User: The target is a Uma2 family endonuclease from Bacillota.

Target sequence: MTLAKDYDYMTYDEFLDYQSSTNQKTEYSNGDIFYMSPTHPNHNKVQNELYFQLRSILNNCNKCDVYTSDVAVKFQSVEESYQFEPDVMITCDNKFDGSIYKGIPTLIIEVLSSATKDRDKGIKLNIYEKFGVKEYWVVDINLKEITIYSDNINGKYRCIRTYTEDMHIEWNKDNIKVKDIFIHNI

Starting binder: GILSREEAKEILAESMKEYTERNGLTVKEVLEDPDKVHNFAGAVRRWFKNQPQYGEEDFKLFVEVLKEVLEESKEDPGKLKEFEEEVKQAQ

The two are predicted to dock like this:
């Protein structure tokens, strides 16, 4: 038997070597590399407002931290691995290896764009669900809606709810008004 | 899938031998490190994709066998040594 490079499957170690050799921002999805596009200003505004609201809620918490882009999360089993940079991520433990989080995130938020929406609603939802991410928020700027997948039991989200501008989201015993997330995106 | 469990065990021993020799690792070092186990499985997945006789179900069986060896080796040092000897004897 000869273990050789495959033309259409890159191992995680090969991805890390590639990533270290380039300045392009990339994500890894079980043998495939995806290149990240620069963030549109409207996307960035919503992402930053989400960070601000959540960081404010966690102001007196020394256990949990909120991160934006450039902080990666790795999901791994024996046969699969994924490394993504969520738009917003909350972690509540010390499972970082450098800038890569290797634990189970408490919250991941993806803000939809035309370039990313199929992945955010497809493979990323499936992976976050499978690997036990406790809550996953999908934010639609055009509809000004937030869909929350929650109550992850045995790799399945048991609760799915869409919040519109006139609603609020209760998170960690505080409230986020949905309209406030979109206040800078008329 | 056409792969038998006995064939999967043979592939596991053969591939582990090549992987450890190529990377300068021991079998124990690979099995004790989840990152190394994953990279090993990835190398074997690539090999399976290049074998037209095998499909996804065959790789899934290989992974089942690997997971069994991982669990046995974690719980029983004697099972780890058995597997190490199987790897040493592999073609």

Expert: All structures and binding effects here are computed, not measured.

User: The first candidate is Y19→K, in the binder's helix 1, where the tyrosine has no steady contact with the target. Is predicted binding up, down or flat?

Expert: Down, by a lot, and the binder can no longer be placed confidently on the target. Interface contacts don't explain this. The tyrosine may support the binder's own fold.

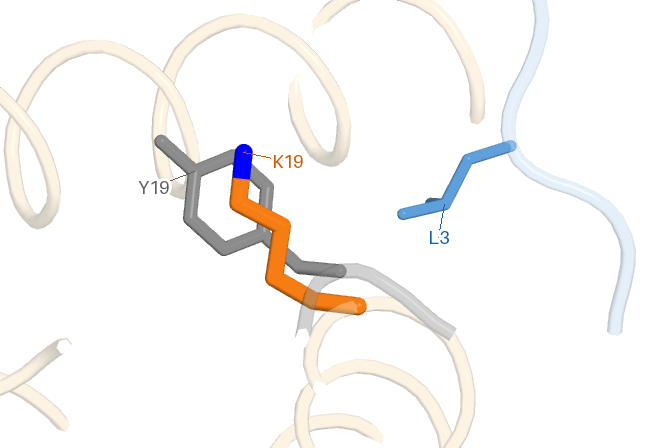
Y19→K is shown with target L3, with the old side chain gray, the new one orange and the target residue blue. Each close-up shows one of several predicted models, with close polar atoms joined by dashes; a bond that most other predictions lack is treated as absent in the text.

User: In helix 3, binder R45 rests against target Y9. Tell me if R45→Y compromises binding.

Expert: Yes, predicted binding is badly compromised, and no reliable bound arrangement emerges. A flexible arginine can lie along an aromatic ring, a fit that the stiffer tyrosine may be unable to copy.

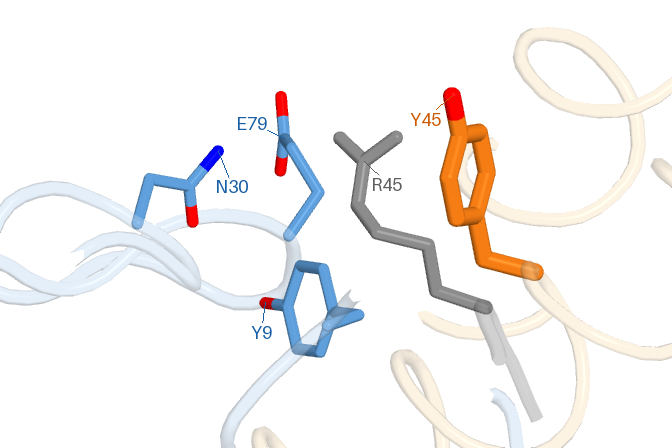
R45→Y is shown with target Y9, N30 and E79.

User: Binder N39, in helix 3, touches target D13 and hydrogen-bonds to it. How should N39→S rank against the running best?

Expert: Far below it in predicted binding, with the binder's placement uncertain. Serine can also form hydrogen bonds, but it may be too short to reach the same partner.

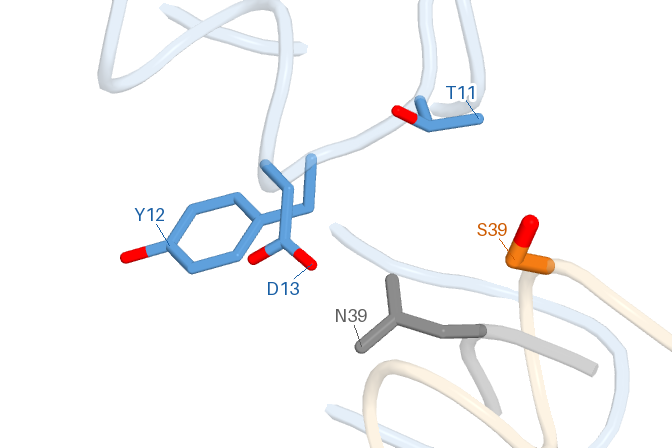
N39→S is shown with target T11, Y12 and D13.

User: Binder H38, in helix 3, lies against target Q76, E80 and S81, hydrogen-bonding to S81 and the backbone of S77 and V78. Up, down or flat after H38→N?

Expert: Up, by a large predicted margin, and this becomes the running best. N38 keeps the Q76 contact and those hydrogen bonds, and adds a bond to the backbone of target E80. The compact amide probably suits this loop's backbone better than the ring does. Elsewhere, binder A41 shifts from target V78 to E79, binder V37 eases off V78, and binder R46 reaches target Y9 and the L3 backbone.

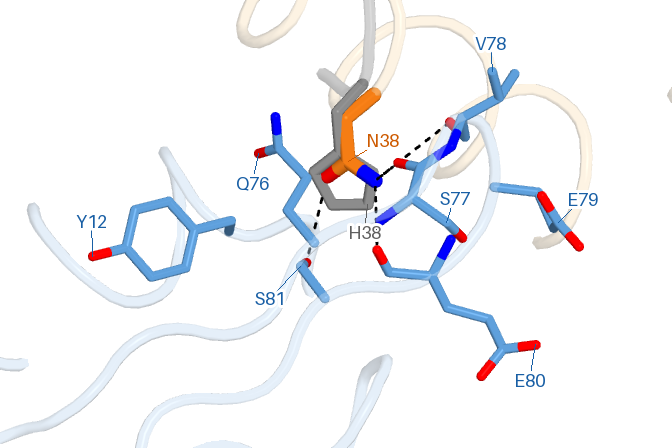
H38→N is shown with target Y12 and Q76 through S81.

User: With N38 carried forward, binder V37 in helix 3 only grazes target V78. Does V37→L compromise binding?

Expert: No, predicted binding is about the same, and V37 stays. Leucine settles against V78 and binder W47 meets target L3, but binder L66 and L70 lose V78, and binder A41 loses target E79. The gains and losses may cancel.

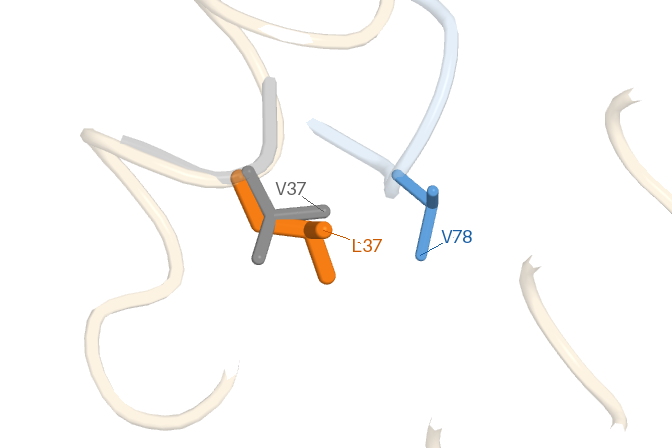
V37→L is shown with target V78.

User: Binder A43, in helix 3, sits against target L3. Where does A43→E rank against the running best?

Expert: Above it in predicted binding, so E43 joins N38 in the running best. The contacts don't explain the gain: E43 only brushes target T11, while binder E18 loses its packing with target T2 and its hydrogen bonds to the T2 and L3 backbone.

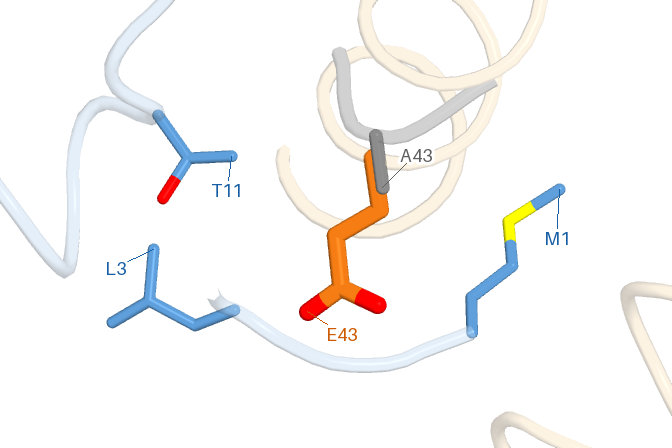
A43→E is shown with target M1, L3 and T11.

User: Binder N38 touches target Q76 and hydrogen-bonds to S81 and the backbone of S77, V78 and E80. Is binding up, down or flat after N38→R?

Expert: Sharply down in the prediction, which yields no trustworthy complex. Arginine is probably too long for a site where asparagine fits closely against the target's backbone.

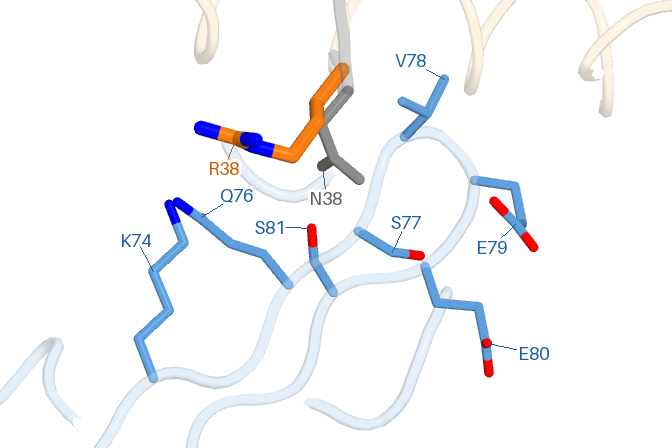
N38→R is shown with target K74 and Q76 through S81.

User: Binder R46, in helix 3, lies against target Y7 and Y9, hydrogen-bonds to the Y9 backbone and forms a salt bridge with E14. Tell me if R46→L compromises binding.

Expert: Yes, the predicted loss is large. Leucine keeps only the packing with Y9. It has neither a charge nor a side-chain hydrogen-bond donor, which suggests that nonpolar contact alone is not enough here.

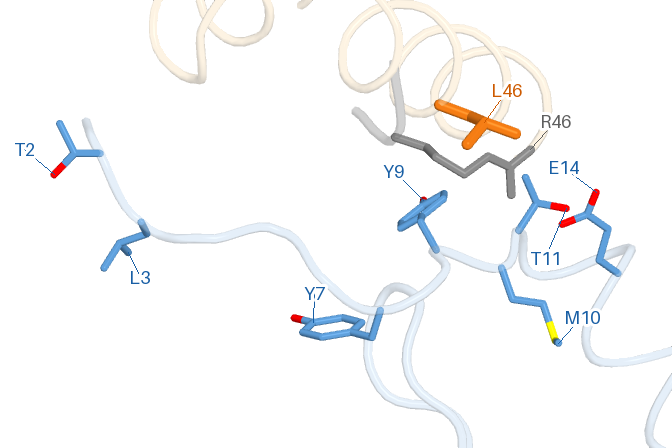
R46→L is shown with target residues including Y7, Y9 and E14.

User: In the running best, binder N39 hydrogen-bonds to target T11 and touches D13. How should N39→E rank?

Expert: Far below the running best in modelled binding. Glutamate still touches D13 but loses the bond to T11. It also puts a negative charge beside the aspartate's, so repulsion probably adds to the cost.

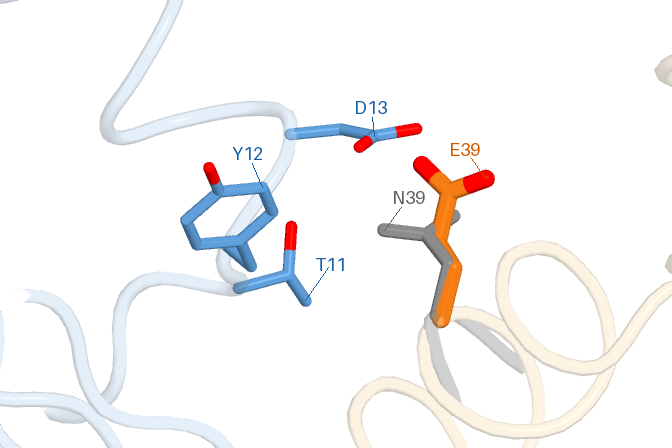
N39→E is shown with target T11, Y12 and D13.

User: Binder N50, in helix 3, makes no lasting contact with the target. Up, down or flat after N50→R?

Expert: Flat, as predicted binding goes, so N50 stays. Arginine forms salt bridges with target D6 and D8, rests against D6 and hydrogen-bonds to its backbone. These contacts bring no clear benefit, perhaps because shedding water and immobilizing a long side chain offset them.

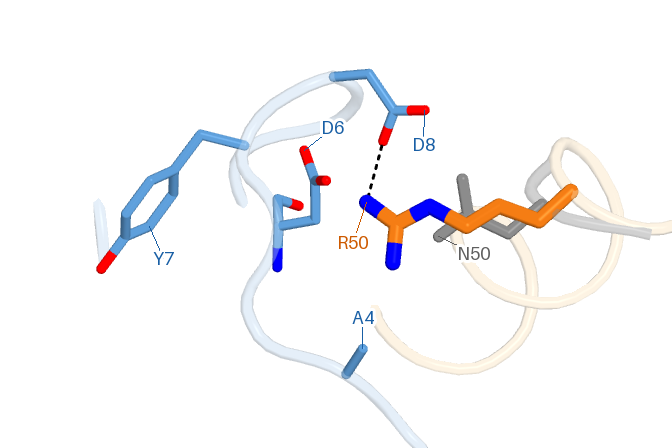
N50→R is shown with target A4, D6, Y7 and D8.

User: N39→Y replaces the binder asparagine that bonds to target T11 and lies beside D13. Does it compromise binding?

Expert: Yes, binding is expected to be much weaker. The ring lies against target Y12 and D13, but the T11 bond is gone. Since serine and glutamate also fare badly, the site seems to need a neutral hydrogen-bonding group with asparagine's reach.

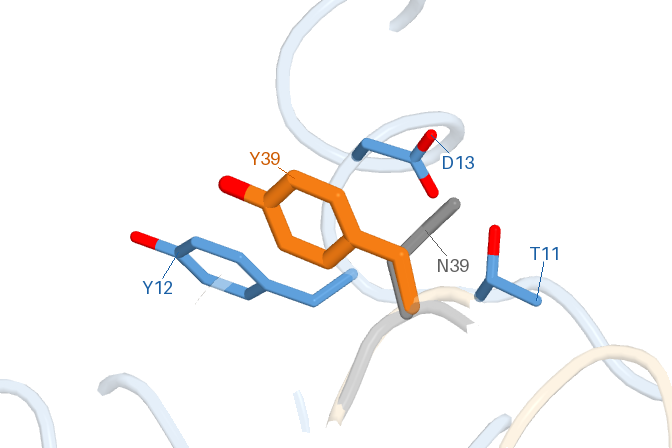
N39→Y is shown with target T11, Y12 and D13.

User: In helix 4, binder V63 contacts target E79. How does V63→K rank against the running best?

Expert: Far below it in predicted binding, with no dependable placement of the binder. Although lysine could in principle pair with E79, valine may supply close packing that a long, charged side chain disrupts.

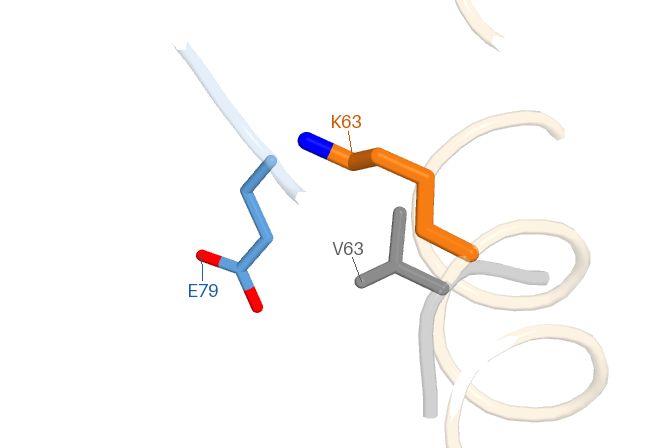
V63→K is shown with target E79.

User: R46→Y replaces the binder arginine that engages target Y7, Y9 and E14. Up, down or flat?

Expert: Down, steeply, in the prediction. Tyrosine keeps the packing with Y7 and Y9 but loses the backbone hydrogen bond and the salt bridge. Binder R45 also loses target Y9, and binder N39 shifts its packing from target D13 to T11. Together with the leucine result, this points to arginine's charged, hydrogen-bonding tip as the likely need.

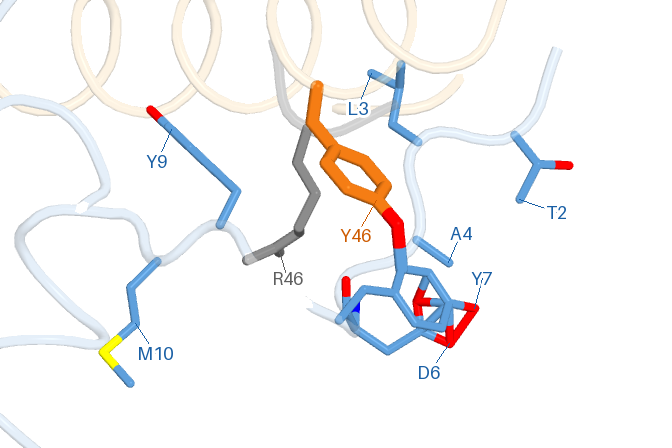
R46→Y is shown with target residues including Y7, Y9 and M10.

User: Binder N38 contacts target Q76 and bonds to S77, V78, E80 and S81. Tell me if N38→T compromises binding.

Expert: Yes, predicted binding falls, though less than with arginine. Threonine touches Q76 and V78 and keeps the S77 and V78 backbone bonds, but loses those to E80 and S81. It is probably too short to span the loop. Elsewhere, binder D35 gains a salt bridge with target K102, and binder W47 loses target M1.

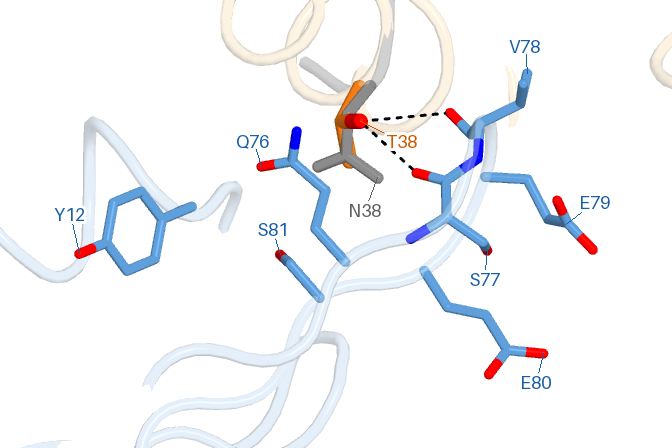
N38→T is shown with target Y12 and Q76 through S81.

User: Binder E18, in helix 1, now only skims target M1 and T2. Where should E18→I rank?

Expert: Below the running best in computed binding. Isoleucine makes no steady target contact, but so little is lost that the contacts hardly explain the drop. A nonpolar side chain may simply suit this part of the binder less well.

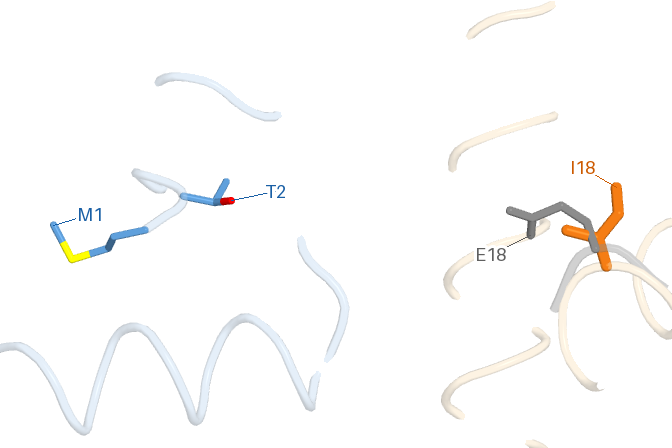
E18→I is shown with target M1 and T2.

User: Binder V44, in helix 3, has no consistent target contact. Is binding up, down or flat after V44→I?

Expert: Flat in the prediction, and V44 stays. Isoleucine doesn't engage the target either, and the binder apparently has room for a slightly larger branched side chain.

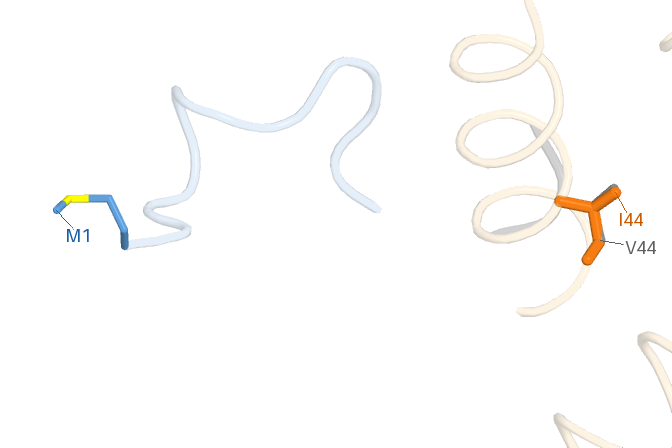
V44→I is shown with target M1.

User: Binder W47, in helix 3, leans on target M1. Does W47→V compromise binding?

Expert: No, predicted binding is intact but no better, so W47 stays. Valine meets target L3 instead, and binder K49 picks up target D8. The target's N-terminal stretch may be adaptable enough to accept either side chain.

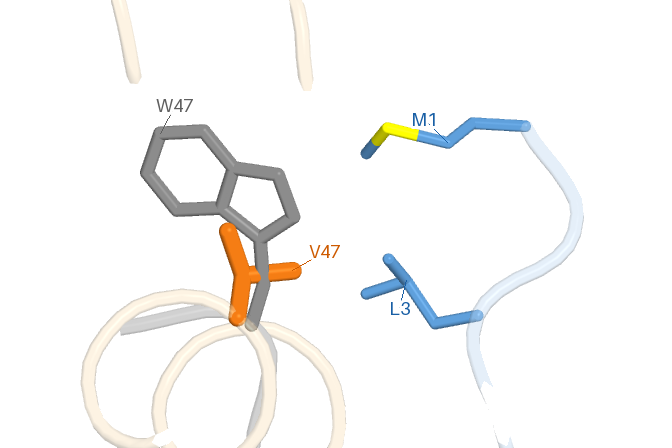
W47→V is shown with target M1 and L3.

User: Which design is best overall?

Expert: The one carrying H38→N + A43→E. It is predicted to bind far better than the starting binder, and its interface is modelled with confidence.

Final binder: GILSREEAKEILAESMKEYTERNGLTVKEVLEDPDKVNNFAGEVRRWFKNQPQYGEEDFKLFVEVLKEVLEESKEDPGKLKEFEEEVKQAQ

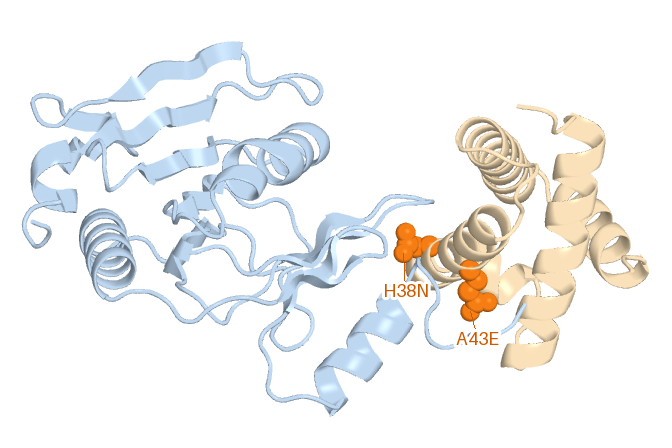
The whole final complex is shown with the target pale blue, the binder pale orange and the side chains from H38→N + A43→E as orange spheres.

User: What does this target want from a binder?

Expert: The predictions favor closely fitted polar side chains along binder helix 3. Asparagine at 38 bonds to the target's S77 to S81 stretch, asparagine at 39 bonds to target T11 beside D13, and arginine at 46 combines packing against target Y7 and Y9 with a backbone bond and a salt bridge to E14. They also favor keeping binder R45 against target Y9 and binder V63 against target E79, along with binder E18, Y19 and E43, whose value the contacts don't explain.

Other modelled contacts are untested by replacement. Binder D35 engages target K74 and Q76, while binder F59, L66, K67 and L70 in helix 4 cover target V78 and E79.

The predictions argue against a much longer or shorter side chain at binder position 38, a small, bulky or acidic one at 39, an uncharged one at 46, tyrosine at 45, and lysine at 19 or 63. Positions 37, 44, 47 and 50 tolerate the replacements tried without a clear gain, so adding contacts is not by itself enough to improve predicted binding.